# Fitting a nanobody to the helices of a PTS subunit IIA

A lone histidine, able both to hydrogen-bond and to offer a flat ring for packing, sits beside a hydrophobic patch on the helices of our target, the PTS lactose/cellobiose transporter subunit IIA from Anaerococcus.

Target sequence: MNNLEEICMQLITFAGSAKSSYIEAMTQARYGELDRARDLISKGKDAYSKCHEIHQQMFTENFNLDESMKTILLVHAEDQMMASETICILAEEIIKSYERIINLENKGES

Starting nanobody: EVQLVESGGGLVQAGGSLRLSCVASGIDISSTLIAWYRQPPGNERDWVATIQGDSTSYADSVKGRFTVSRDNAKNTLYLQMNSLEPEDTATYYCWDNRFNIWGQGTLVTVSS

The predicted pose of the binder on its target:
């Protein structure tokens, strides 16, 4: 893993894996599976930590951005990482919301 | 509903060529970053090649031997593999970035 394109593809793939886990967490929470949803959040954060490790590697190397594909992949990698972070925040809020809904339903007021 | 289906794998002699196909449904491959990965036996999945728009990129290990392309009318991604080596033996996967969808894979075996 020494060229920029390979690094960017690793970032994009790990960010995608994190995003998928966060989205599935929200689905599980909708079905009342709150413990499963929290496990999926944790799994997504583990995948995202790989992005962070790899991204830090970029700061220790000099890369030439003289080709348009390198720039395209770098920008895409950064936006996928940001999107994954954003979705994590929203997924955690959605889980909290379903927890409240489930509590209201258990009180027999639903 | 989004599905990627690889085909074209098989047994080929070293120095030979093989063309893989990935047919997409539920997604327009012209609107996404789409890529080939491979998983050698007993190893992790490695990136092979990417296409986004008209731009392509390749892992160093396949540069000059492999070519990624697509046919937008058929919604199909291709991987042309030339000068195959036993080290290219792997299950090859098509992957879509927009939905993080993997295909089922197609096995390529390169014999010496």
């Amino acid at each position: 893993m020494n060229n920029l394109e390979e690094i960017c593809m690793q970032l994009i793939t790990f960010a995608g894996s994190a995003k998928s886990s966060y989205i599935e967490a929200m689905t599980q929470a909708r079905y009342g599976e709150l413990d499963r949803a929290r496990d999926l959040i944790s799994k997504g954060k583990d995948a995202y930590s790989k992005c962070h490790e790899i991204h830090q590697q970029m700061f220790t190397e000099n890369f030439n951005l003289d080709e348009s594909m390198k720039t395209i992949l770098l920008v895409h990698a950064e936006d996928q990482m940001m999107a994954s972070e954003t979705i994590c925040i929203l997924a955690e809020e959605i889980i909290k919301s379903y927890e409240r809904i489930i509590n209201l339903e258990n009180k027999g007021e639903s | 509903e989004v599905q990627l289906v690889e085909s074209g794998g098989g047994l080929v002699q070293a120095g030979g060529s093989l063309r893989l196909s990935c047919v997409a449904s539920g997604i327009d491959i012209s609107s996404t970053l789409i890529a080939w990965y491979r998983q050698p036996p007993g190893n992790e999945r490695d990136w092979v090649a990417t296409i986004q728009g008209d731009s392509t990129s390749y892992a160093d290990s396949v540069k000059g031997r492999f070519t990624v392309s697509r046919d937008n009318a058929k919604n199909t991604l291709y991987l042309q593999m030339n000068s195959l080596e036993p080290e290219d033996t792997a299950t090859y996967y098509c992957w879509d970035n927009r939905f993080n969808i993997w295909g089922q894979g197609t096995l390529v075996t390169v014999s010496s």

All structures and outcomes here are computed, and none has been checked by experiment. Numbering runs sequentially along each chain rather than by an antibody scheme.

The histidine is target H76. Initially, binder L33 lies against it and N97 hydrogen-bonds to it, while binder L33, Y37, W47, T50 and W95 surround target M9.

## Round 1

Together, S57N in CDR2 and N97T in CDR3 are predicted to weaken binding. Binder S57 originally rests on target M69, and N97 touches target I12 as well as bonding to H76. The variant cannot be placed reliably, so its contacts offer no explanation.

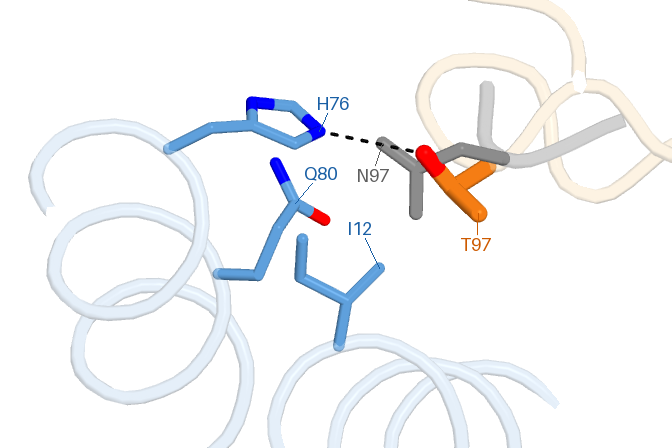
N97T near target I12, H76 and Q80, with the old side chain gray, the new one orange and target residues blue. Each close-up shows one of several predicted models, with close polar atoms joined by dashes; only those that persist from model to model count as bonds in the text.

## Round 2

S55A, S57A and N97D are predicted to weaken binding sharply. The CDR2 serines against target M69 lose their hydroxyls, and the partner of target H76 acquires a charge. No dependable pose emerges to show which change matters.

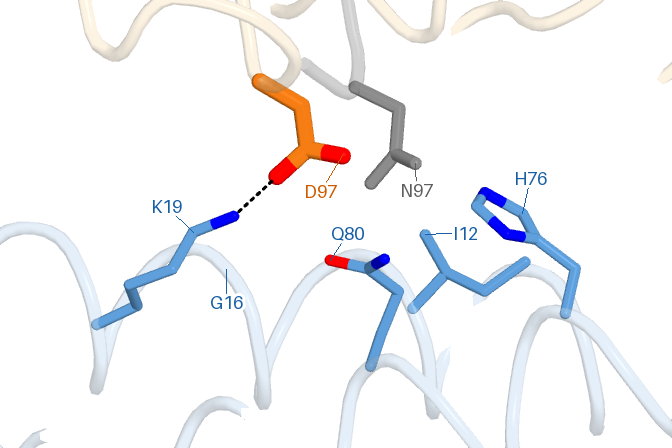
N97D with target I12, G16, K19, H76 and Q80.

## Round 3

Pairing Y58S with N97T leaves predicted binding about the same. Y58 in CDR2 only grazes target N3, and serine makes no lasting contact. T97 keeps the hydrogen bond to target H76 and packs there instead of on I12, while binder T50 picks up target M69.

Threonine thus seems tolerable, which casts suspicion on S57N in round 1. The starting design remains the running best.

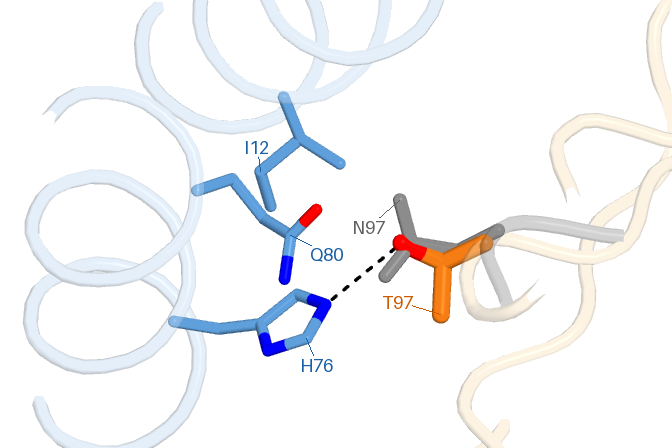
N97T beside target I12, H76 and Q80.

## Round 4

With W95L and N100K, both in CDR3, predicted binding weakens greatly. W95 spans target M9, I12 and T13, and N100 hydrogen-bonds to target S20 and the G16 backbone. Leucine probably covers less of that surface, and lysine may be repelled by target K19, but without a trustworthy pose both ideas are inferences.

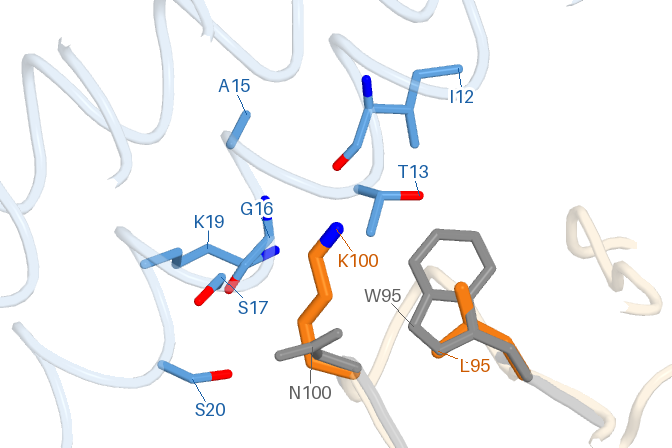
W95L and N100K laid onto the earlier pose, near target I12, T13, G16, K19 and S20.

## Round 5

T50N in CDR2 and F99I in CDR3 are predicted to weaken binding substantially. T50 sits against target M9, whereas F99 merely brushes target S20. A more polar amide may suit the methionine poorly, although the variant's placement is too uncertain to tell.

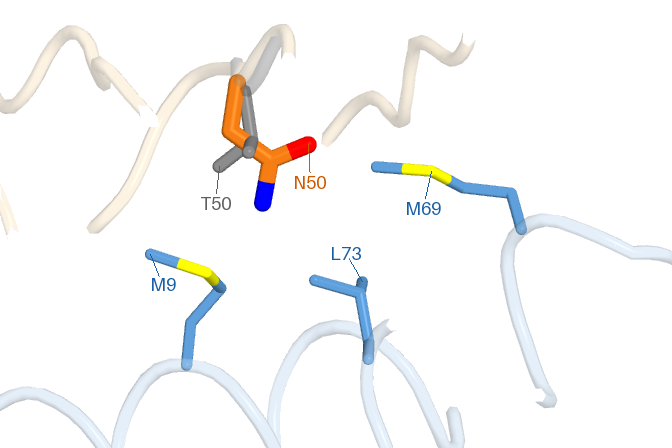
T50N laid onto the earlier pose, with target M9, M69 and L73.

## Round 6

The CDR2 substitutions S55N and S57F are predicted to strengthen binding. Where both serines touched target M69, N55 now meets target I72, and F57 spreads over target E5, M69 and L73. The ring plausibly covers hydrophobic surface beyond a serine's reach, though its effect is not isolated. This variant becomes the running best.

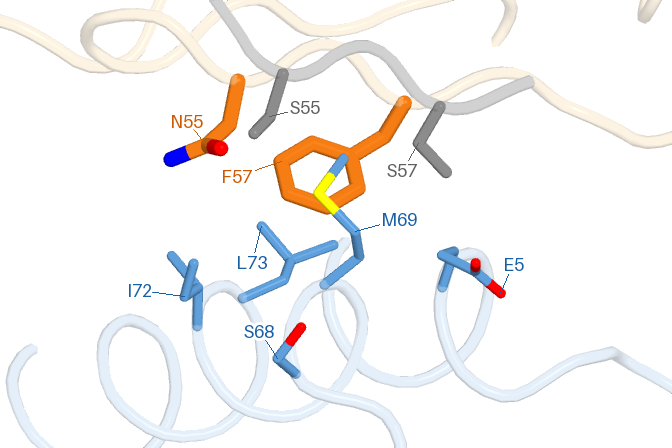
S55N and S57F with target E5, S68, M69, I72 and L73.

## Round 7

Much weaker binding is predicted for F57A with R98K. Alanine removes the ring lying on target E5, M69 and L73. R98 in CDR3 hydrogen-bonds through its backbone to target K19, which lysine could in principle also do. That makes F57A the likelier cause, but there is no reliable pose to check.

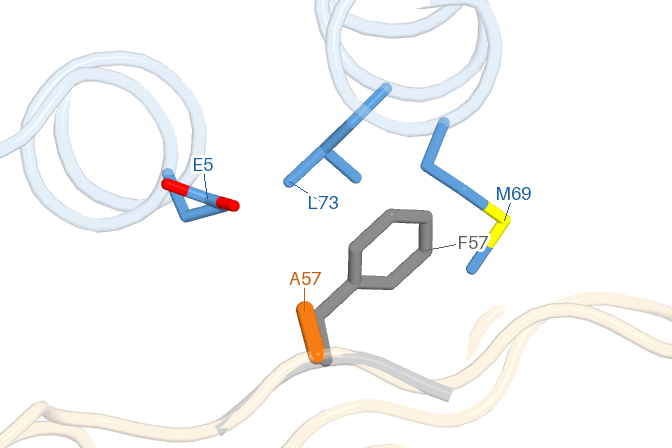
F57A laid onto the earlier pose, facing target E5, M69 and L73.

## Round 8

F57L and A59G, both in CDR2, are predicted to weaken binding markedly. The variant finds no convincing pose. Branched leucine may fit target E5, M69 and L73 less well than a flat ring. A59 hardly reaches target E6, so any harm from glycine might come from a looser backbone.

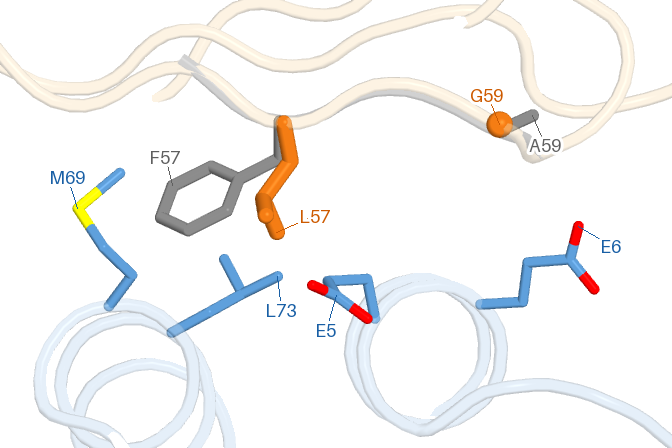
F57L and A59G laid onto the earlier pose, near target E5, E6, M69 and L73.

## Round 9

Combining L33I, N55H and R98Q greatly weakens predicted binding. Every CDR is affected: L33 packs against target M9 and H76, N55 against target I72, and the R98 backbone bonds to target K19. The new arrangement is uncertain, and the loss cannot be assigned to one substitution.

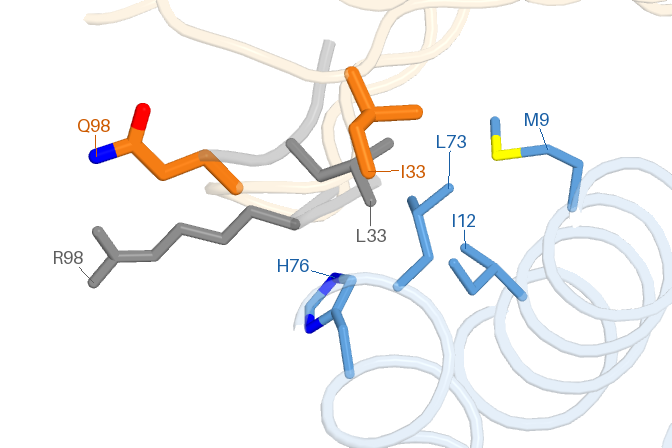
L33I and R98Q, shown with target M9, I12, L73 and H76.

## Round 10

Q52L in CDR2 and N100D in CDR3 are predicted to strengthen binding. Position 52 trades a hydrogen bond to target H76 for packing against it. In the running best, N100 touches target G16 and S20 without its initial hydrogen bonds; D100 keeps the packing and bonds to S20 again. Binder L33 also gains target I12.

A carboxylate is a good acceptor for a serine hydroxyl, and nearby target K19 may favor the charge. Either substitution could be responsible, and both are carried forward.

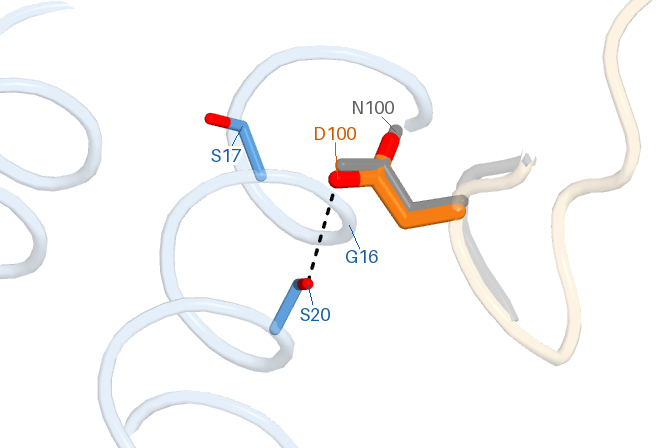
N100D beside target G16, S17 and S20.

## Round 11

Predicted binding weakens steeply with L52S and W95H. L52 rests on target H76, and W95 on target I12 and T13. Both replacements are smaller and more polar, so lost hydrophobic cover is a reasonable guess. As in round 4, a variant lacking the tryptophan has no reliable pose.

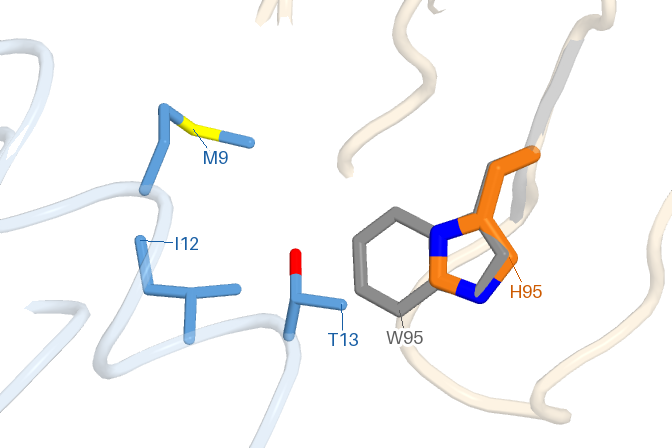
W95H laid onto the earlier pose, with target M9, I12 and T13.

## Round 12

N97D and R98E make essentially no difference to predicted binding. D97 reproduces the asparagine's packing on target I12 and its hydrogen bond to H76. R98 by now only skims target K19, and E98 bonds to it through the backbone without evident benefit. Aspartate at 97 is therefore tolerated in this setting, but the running best stands.

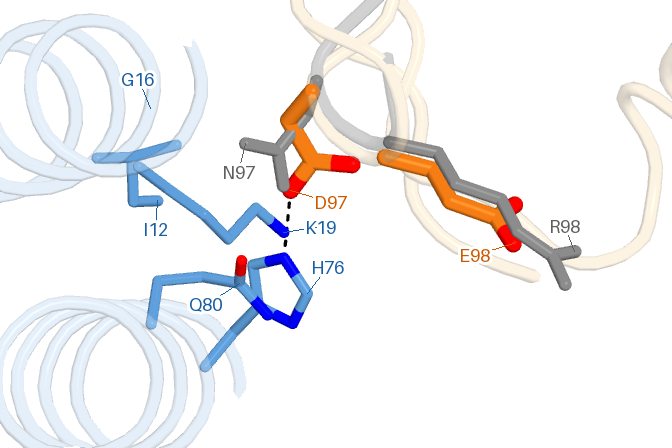
N97D and R98E near target I12, G16, K19, H76 and Q80.

## Round 13

Stronger binding is predicted for S31G, N55D and N97E. The longer E97 keeps the contact with target I12 and the bond to H76, while adding packing against target H76 and Q80. D55 lies on target I72, whereas N55 had shifted to M69. Position 31 in CDR1 makes no steady contact before or after.

Binder L33 loses target H76, and F57 loses target M69. Glutamate's reach may outweigh these losses, though it is not tested alone. All three substitutions enter the running best.

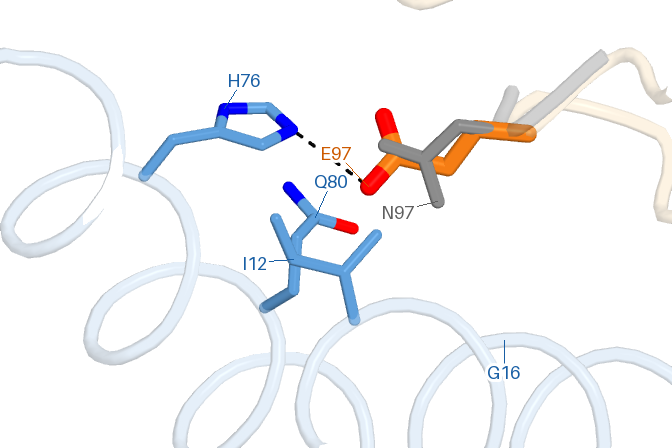
N97E with target I12, G16, H76 and Q80.

## Round 14

F57V with D100R is predicted to weaken binding severely. The nanobody adopts a different pose, with position 57 leaving target E5, I72 and L73 for E6, M9 and Q10. R100 gives up the hydrogen bond to target S20 and lies against target K19 and I23, bringing like charges together. Repulsion and the missing ring may both contribute.

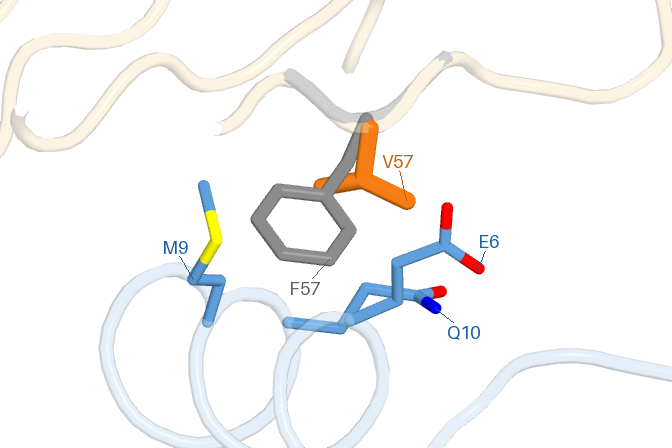
F57V with the old binder laid onto the new pose, near target E6, M9 and Q10.

## Round 15

Predicted binding holds roughly steady with L52I and F57S. Position 52 moves from target H76 to M69. S57 hydrogen-bonds to target E5 and touches M69, which binder D55 now also contacts. The ring is thus dispensable here, perhaps because CDR2 regroups around the methionine and serine supplies a bond that alanine, leucine and valine side chains cannot. Neither substitution is kept.

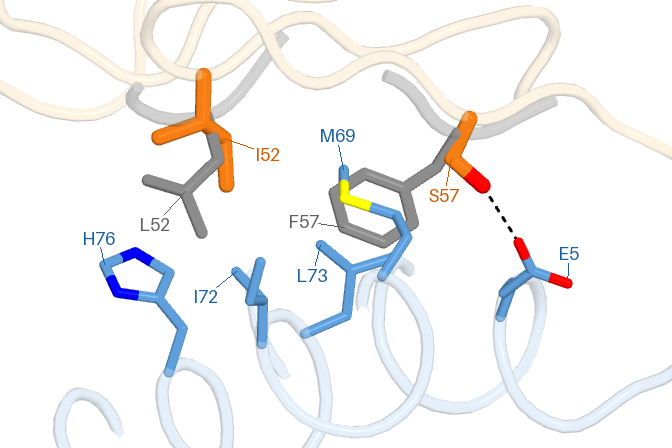
L52I and F57S with target E5, M69, I72, L73 and H76.

## Round 16

D55S and E97D are predicted to weaken binding considerably. S55 only skims target M69 and I72, where D55 packed against I72. D97 retains target I12 and the hydrogen bond to H76 but loses the packing on H76 and Q80. Binder L33, F57 and R98 regain target H76, M69 and K19, respectively, without making up the difference. Since the charge at 97 is unchanged, length probably matters, although D55S may share the blame.

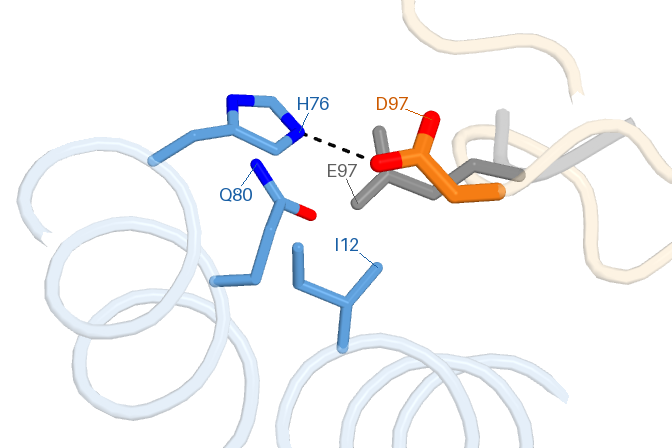
E97D beside target I12, H76 and Q80.

## What this target wants

The best design overall comes from round 13 and carries S31G, Q52L, S55D, S57F, N97E and N100D. It is predicted to bind far more strongly than the starting nanobody, with moderate confidence in the modelled interface.

Final sequence: EVQLVESGGGLVQAGGSLRLSCVASGIDISGTLIAWYRQPPGNERDWVATILGDDTFYADSVKGRFTVSRDNAKNTLYLQMNSLEPEDTATYYCWDERFDIWGQGTLVTVSS

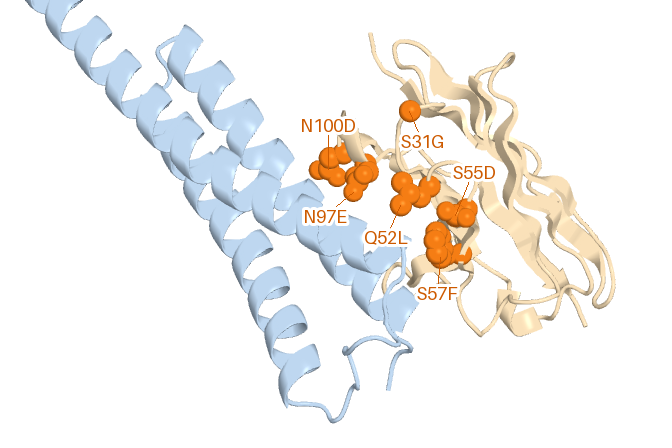
The whole final complex, with the target pale blue, the binder pale orange and side chains that differ from the start as orange spheres.

The predictions favor a largely hydrophobic center, with binder L33, W47, T50 and W95 covering the stretch around target M9, I12 and T13. Framework Y37 and D60 add hydrogen bonds to target T13 and N3. Around target H76, they favor leucine at binder 52 and a long hydrogen-bond acceptor, glutamate, at 97. Aspartate suits binder 55 against target I72, and binder 100 against target S20. At binder 57, phenylalanine covers target E5, I72 and L73, though serine does about as well alongside I52.

Because substitutions always come in groups, the warnings are tentative. The predictions disfavor shrinking binder W95, placing a positive charge at 100 near target K19, using alanine, leucine or valine at 57, and shortening 55 and 97 together.